Substitutions in a minibinder against a tetratricopeptide repeat protein

The surface the binder covers is a run of helices and connecting loops on a tetratricopeptide repeat protein from an unidentified bacterial endosymbiont. Every structure and binding outcome here is a computer prediction, not a measurement.

Target sequence: MPKDYKAATQWFHKAAEQGYAPAQGLLGFMYTTGQGVPKDYTVAIEWFQKAAQQGDAPAQNNLGAVYDGGLGVPKDYKLATQWFRKAAEQGYASAQYNLGIMYETGRGVSKSDATAVYWYLEASTHGDEGAKKRLEALRLSKRWDGKKPLTKQVDLPLNACTPCFQR

Starting binder: QKSKLEKAMAELIFLLAELFKELEKAKKQGKPIPKHKVAAAYEKAYNALFKVDIGKDDDDDDEDVEKLEKAKEALKKAIEELKKAQ

Computed backbone of the complex, before any changes:
Amino acid sequence: MPKDYKAATQWFHKAAEQGYAPAQGLLGFMYTTGQGVPKDYTVAIEWFQKAAQQGDAPAQNNLGAVYDGGLGVPKDYKLATQWFRKAAEQGYASAQYNLGIMYETGRGVSKSDATAVYWYLEASTHGDEGAKKRLEALRLSKRWDGKKPLTKQVDLPLNACTPCFQR
Amino acid sequence: QKSKLEKAMAELIFLLAELFKELEKAKKQGKPIPKHKVAAAYEKAYNALFKVDIGKDDDDDDEDVEKLEKAKEALKKAIEELKKAQ
């Protein structure tokens, strides 16, 4: 069965130029891998930014990963955390896990096990296996008592929407 | 092997394009979108692709291919759900 991978790439370009955020995010990823286009981190970041600014959670998470890893740009943990938070607040499990890691390690934010646990619990609710493993590790090392952290212990904005992360 | 991994990635990208076509069609028709399943399939596919290139894991190509194949199955199911909503 012939699959025209160039046609898929052309479709992504057309959809992305029309402003479809998911297509913009996927096109950005294609430029990071060189699938259907020459690899180009600068172009990839430009497409990720367009999708992320429209609220596309996977693109926001990928921008976070780019700045956390310094891929095509200098490392910037504060900016990485900001992008991870935007995706995490939308319920994107991978970003919730990544934000938990940032709080557990103090990257771009003040270290906070309570805040890390809060985000790992949200990610685990959405099926993130890495978050479940981190929660177990924290419990076994007695850094977490197994109970949901109190709101006052967690570094959230004043208008944080806890119910928004439950579904 | 590199060509096996590249083929799996390309097939996943093709399925993502198909998913977006069906999403656009469903949105223009005002039909219900199974939002949770579509989001889950998209997330799984995106994470599988992104881990291959910018992840730090020392996984071999066979584990990466397996993750990509599982993501393809999730995409196929989400596409079927979108078509059923017609």

The 86-residue binder begins without a reliable pose on the target. Each trial alters the parent sequence, meaning the best binder so far, and is compared with it.

1. Is the Y46I variant predicted to bind more tightly than the parent sequence? Result: No, about as tightly. A branched aliphatic side chain replaces an aromatic one in the binder's second helix, but neither version docks convincingly. The parent stays.

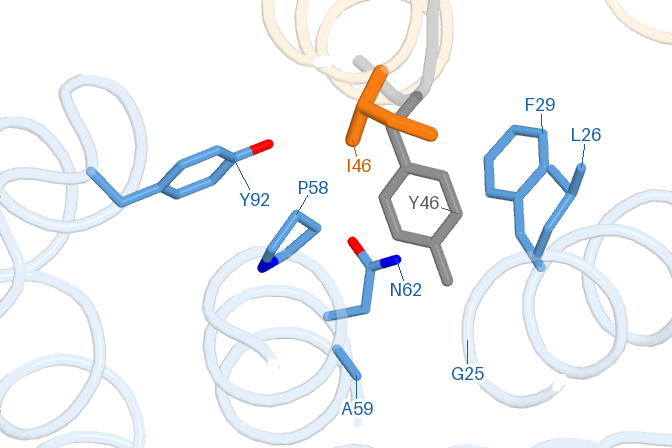
Y46I near target Leu26, Phe29 and Pro58, with the old side chain gray, the new one orange and target residues blue. Dashes in these pictures mark polar contacts in a single prediction; the text counts only contacts that most of the models share.

2. How does A10G compare with the parent in predicted affinity? Result: It matches closely. In the binder's first helix, Gly10 makes a backbone hydrogen bond to target Tyr5. This brings no clear benefit, and Ala10 stays.

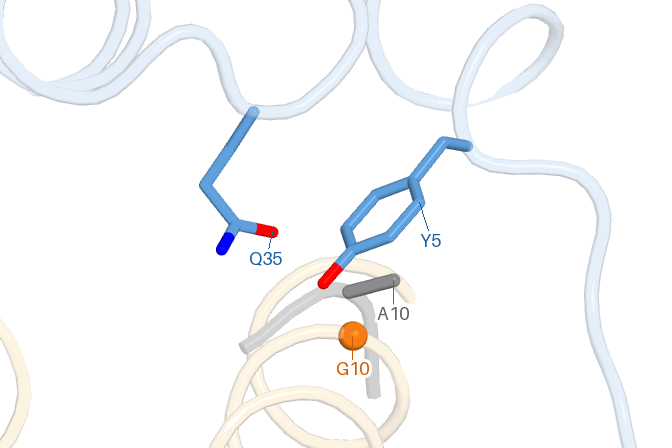
A10G with target Tyr5 and Gln35.

3. True or false: E43D is predicted to outperform the parent. Result: False, the two roughly tie. Shortening this acidic side chain in the binder's second helix gives it no lasting target contact. Glu43 stays.

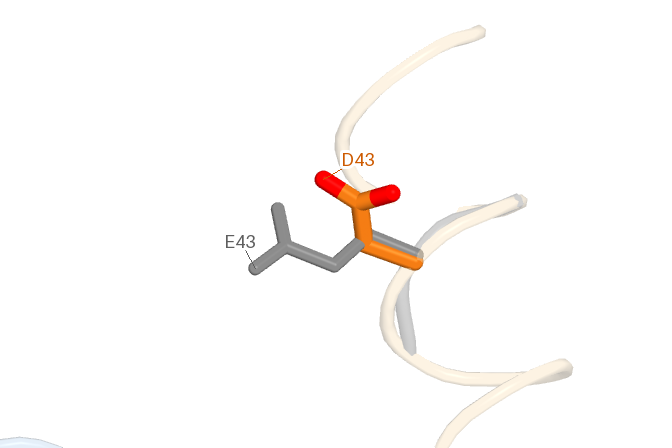
E43D, with the old binder overlaid on the new pose and no target residue close enough to draw.

4. With M9Q, A17R and L49V, is the modelled binder stronger or weaker? Result: Weaker. The first helix gains polar side chains and the second loses some hydrophobic bulk. With no reliable pose, contacts cannot explain the decline, and all three are dropped.

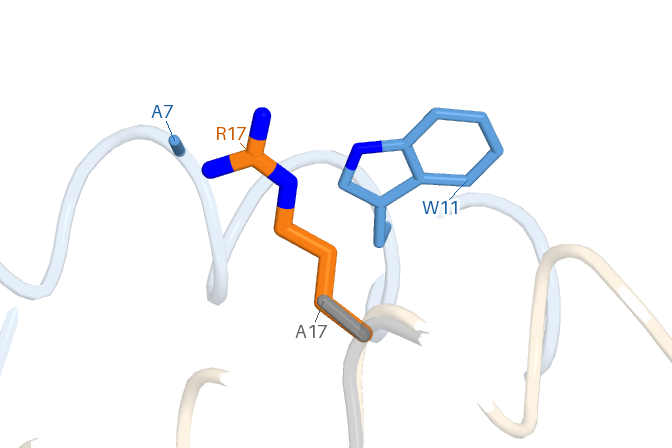
A17R near target Ala7 and Trp11, with the old binder overlaid on the new pose.

5. Is F14Y a predicted gain-of-affinity substitution? Result: No, affinity is essentially unchanged. Adding a hydroxyl to this ring in the binder's first helix leaves the pose unresolved. Phe14 stays.

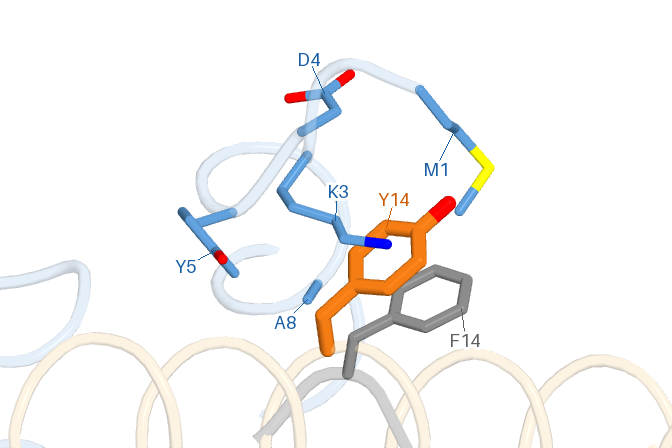
F14Y near target Asp4, Tyr5 and Ala8.

6. Is a variant with I13M, K21P and E43M expected to bind more weakly or more strongly? Result: More weakly, most likely. Proline may disrupt the binder's first helix, but the pose remains uncertain and no substitution is tested alone. None is kept.

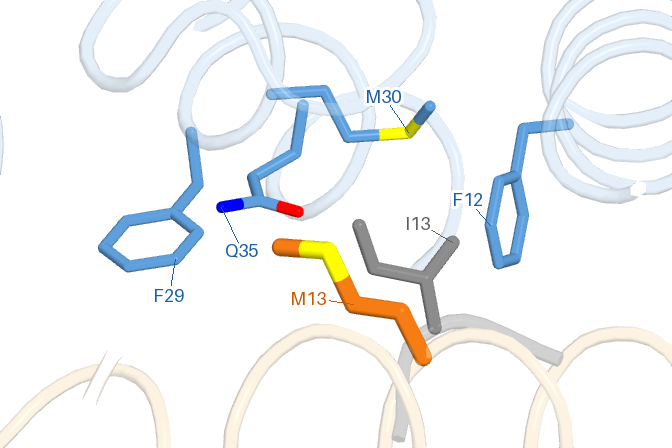
I13M near target Phe12, Phe29, Met30 and Gln35.

7. Do F20Y, K21R and F50V together tighten predicted binding? Result: No, they loosen it. The binder's first helix takes two conservative changes, while its second loses an aromatic ring. There is still no dependable pose to explain the outcome, and the parent stays.

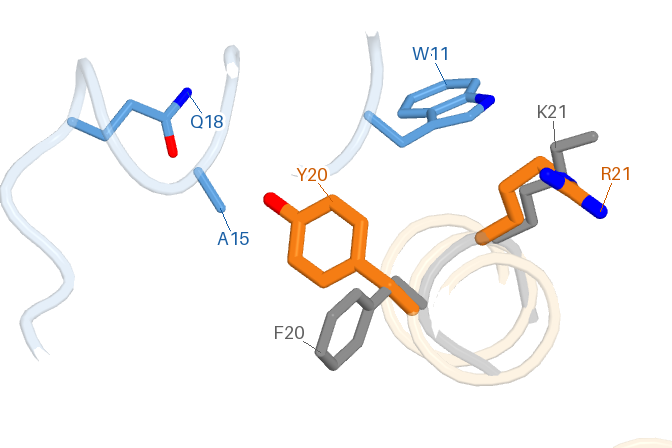
F20Y and K21R near target Trp11, Ala15 and Gln18, with the old binder overlaid on the new pose.

8. How does E43W compare with the parent in predicted affinity? Result: It outperforms it by a wide margin. The binder now settles into a pose, with Trp43 against target Ala57, Pro58, Gln90, Gly91 and Tyr92. The broad indole ring probably anchors this junction of helices and loop in a way that glutamate and aspartate cannot. This variant becomes the parent.

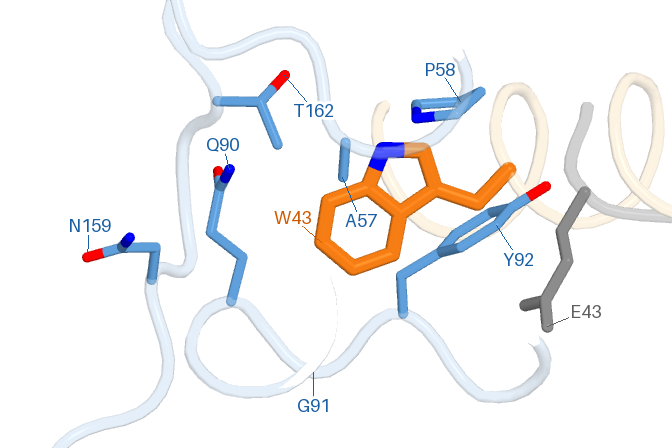
E43W with target Ala57, Pro58, Gln90, Gly91 and Tyr92.

9. True or false: A17I, E24D and D53Q together are predicted to outperform the parent. Result: True, by a wide margin. Binder Ile17 keeps alanine's contacts with target Ala8 and Phe12 and adds Trp11. Binder Asp24 grazes target Arg167, where glutamate had no steady partner. Binder Asp53 had hydrogen-bonded to target Ser94 and rested on Tyr97, close to the like charge of Asp128. Gln53 instead lies against target Phe29 and hydrogen-bonds to Asn62.

Added hydrophobic packing and relief of charge repulsion may both help, but the pose also shifts, and no single substitution can take the credit. All three enter the parent.

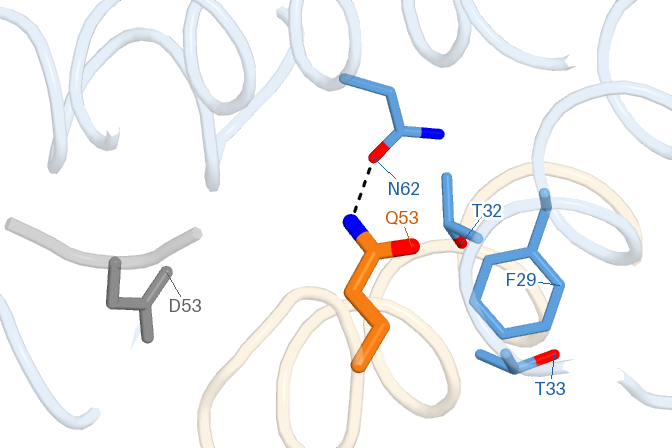
D53Q with target Phe29, Thr32, Thr33 and Asn62, with the old binder overlaid on the new pose.

10. With L23E, is the modelled binder stronger or weaker? Result: Much weaker. Leu23, in the binder's first helix, rests on target Cys164 and Phe165. Glutamate trades these for a hydrogen bond to target Tyr20, and binder Ile33 and Lys35 also lose Phe165. A charge seems poorly suited to this nonpolar patch. Leu23 stays.

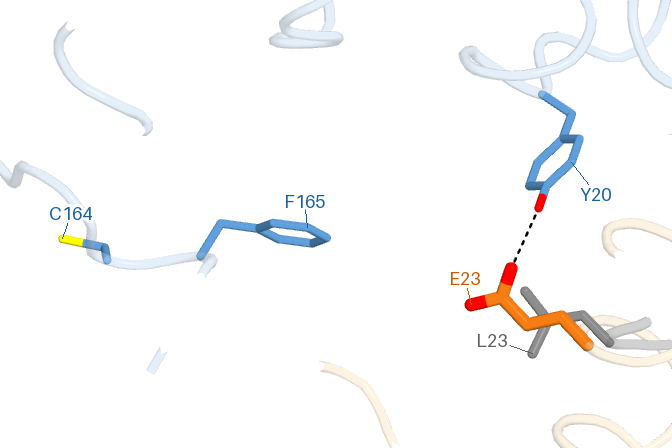
L23E with target Tyr20, Cys164 and Phe165.

11. Is L23M a predicted gain-of-affinity substitution? Result: No, it reduces affinity, though less than L23E does. Binder Met23 only brushes target Tyr20, and the same contacts with Cys164 and Phe165 disappear. Hydrophobicity alone appears insufficient, so leucine's branched shape may matter. The parent stays.

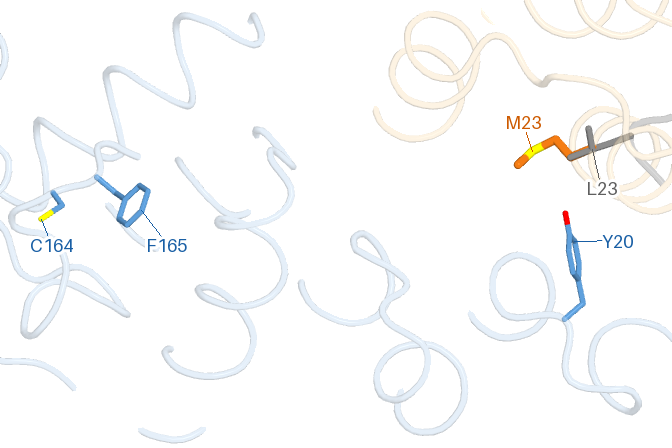
L23M with target Tyr20, Cys164 and Phe165.

12. Is a variant with E18H, K27E and I54M expected to bind more weakly or more strongly? Result: Probably neither; it is roughly equal. Binder position 18 has no steady partner either way, and Glu27 gives up lysine's hydrogen bond to the backbone of target Cys164. Binder Met54 keeps target Thr32 and exchanges Leu71 for Phe48. New hydrogen bonds elsewhere may offset the losses. None of the three is kept.

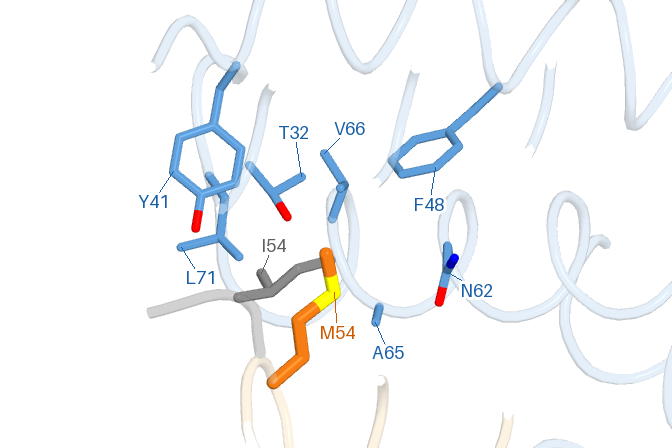
I54M with target Thr32, Phe48 and Leu71.

13. Is the F50I variant predicted to bind more tightly than the parent? Result: No, far less tightly. Phe50, in the binder's second helix, lies against target Asn61, Ala65 and Asn98, while isoleucine meets Phe29 and Asn62 instead. The shorter side chain probably cannot fill the ring's space. Phe50 stays.

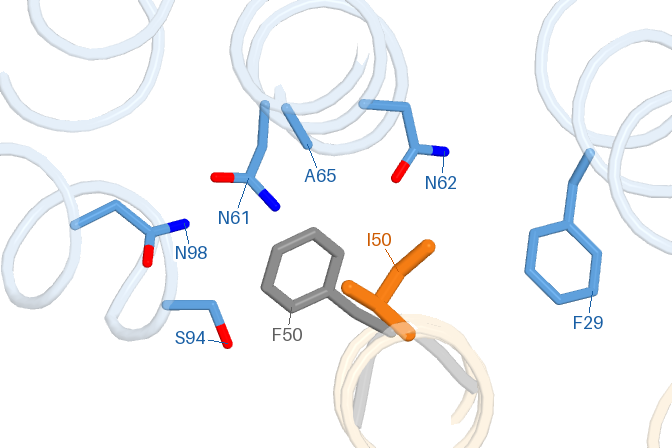
F50I with target Phe29, Asn61, Asn62, Ala65 and Asn98.

14. How does F50L compare with the parent in predicted affinity? Result: It falls far short. Binder Leu50 makes only glancing contact with target Asn61, Asn62, Ser94 and Asn98. With both aliphatic replacements faring badly, this largely polar site seems to prefer a broad, flat ring. The parent stays.

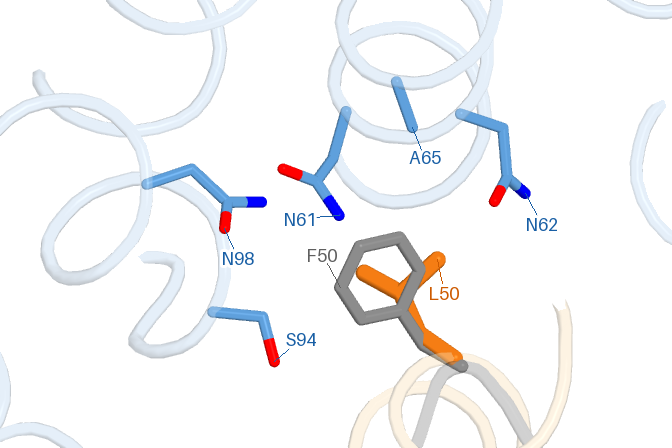
F50L with target Asn61, Asn62, Ala65, Ser94 and Asn98.

15. True or false: Y42F is predicted to outperform the parent. Result: False, it underperforms badly. Tyr42, in the binder's second helix, hydrogen-bonds to target Asp56 and touches Pro22, Pro58, Cys161 and Cys164. Phenylalanine retains only Pro22. Since just the hydroxyl is removed, its hydrogen bond probably holds the ring in place. Tyr42 stays.

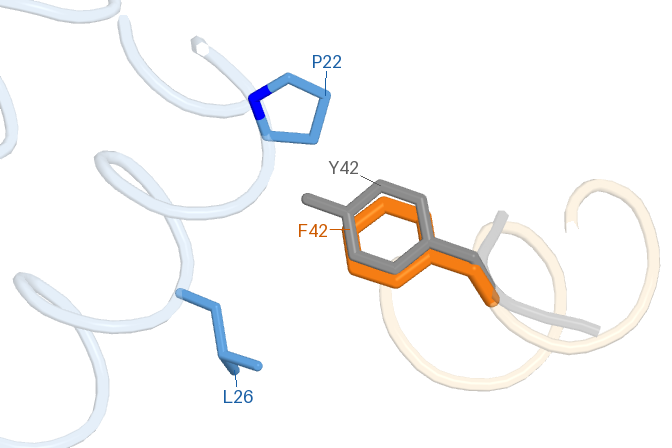
Y42F with target Pro22 and Leu26, with the old binder overlaid on the new pose.

16. With Y46M, is the modelled binder stronger or weaker? Result: Stronger. Binder Met46 keeps tyrosine's packing against target Leu26 and Pro58 but gives up the hydrogen bond to the Leu26 backbone. Elsewhere, the backbone of binder Glu6 bonds to target Gln35, and binder Gln53 reaches target Thr33. A flexible side chain may let the helices seat better; isoleucine, which tied here, was tried before there was a reliable pose. Binder Leu23 loses target Cys164 and Phe165, so those contacts are evidently not essential. This variant becomes the parent.

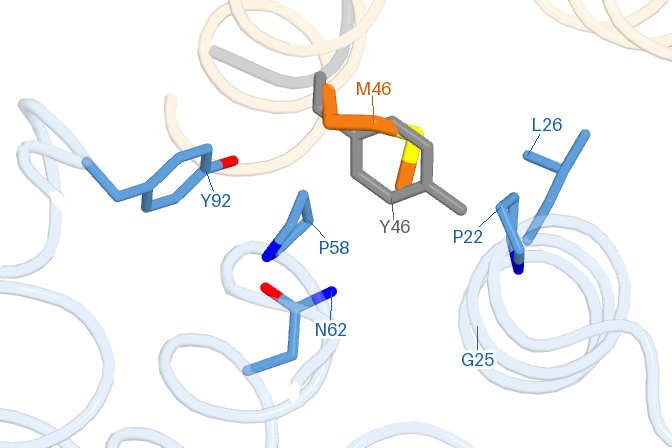
Y46M with target Pro22, Leu26 and Pro58.

17. Is the combination of E18I, F20L and K21E a predicted gain in affinity? Result: No, affinity is about the same. Binder Ile18 loses glutamate's faint contact with target Asp4 and Ala8. Binder Leu20 keeps target Trp11, Pro22 and Ala23 but loses Tyr20 and Leu26. Binder Glu21 rests on target Trp11, as lysine did. These first-helix changes seem tolerated as a set, but the parent stays.

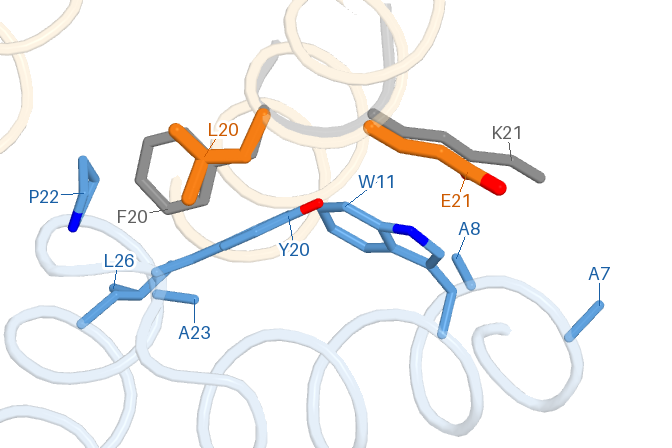
F20L and K21E with target Trp11, Tyr20, Pro22, Ala23 and Leu26.

The best design overall is the variant from trial 16, carrying A17I, E24D, E43W, Y46M and D53Q. It has a confidently modelled interface and is predicted to bind far better than the start.

Final binder: QKSKLEKAMAELIFLLIELFKELDKAKKQGKPIPKHKVAAAYWKAMNALFKVQIGKDDDDDDEDVEKLEKAKEALKKAIEELKKAQ

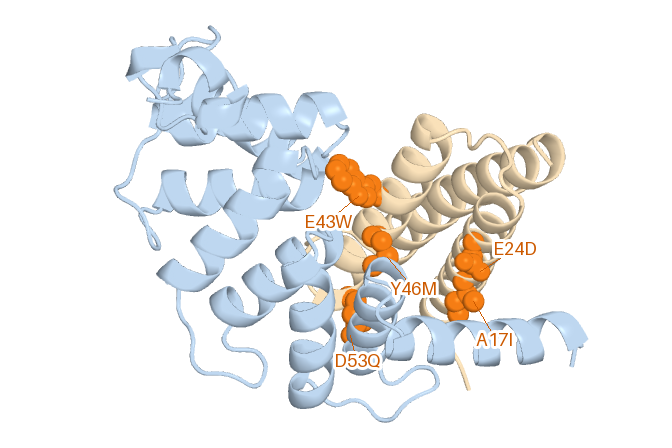
The whole final complex, with the target pale blue, the binder pale orange and side chains that differ from the start as orange spheres.

For this target, the predictions favor three aromatic anchors on the binder's second helix: tryptophan at 43 against target Pro58 and Tyr92, tyrosine at 42 bonding to target Asp56, and phenylalanine at 50 against target Asn61 and Ala65. They prefer methionine to tyrosine at 46, over target Leu26 and Pro58. In the final model, binder Asn47 also hydrogen-bonds to target Tyr92 and Ser94, and binder Lys51 forms a salt bridge with target Asp128, though neither position is varied.

On the first helix, the favored design lays hydrophobic Ile13, Ile17 and Phe20 across target Trp11, Phe12, Leu26 and Phe29. Support for binder Ile17, Asp24 and neutral Gln53 comes only as a group. The predictions argue against an acidic residue at binder position 43, losing the hydroxyl at 42, leucine or isoleucine at 50, and replacing Leu23 with glutamate or methionine.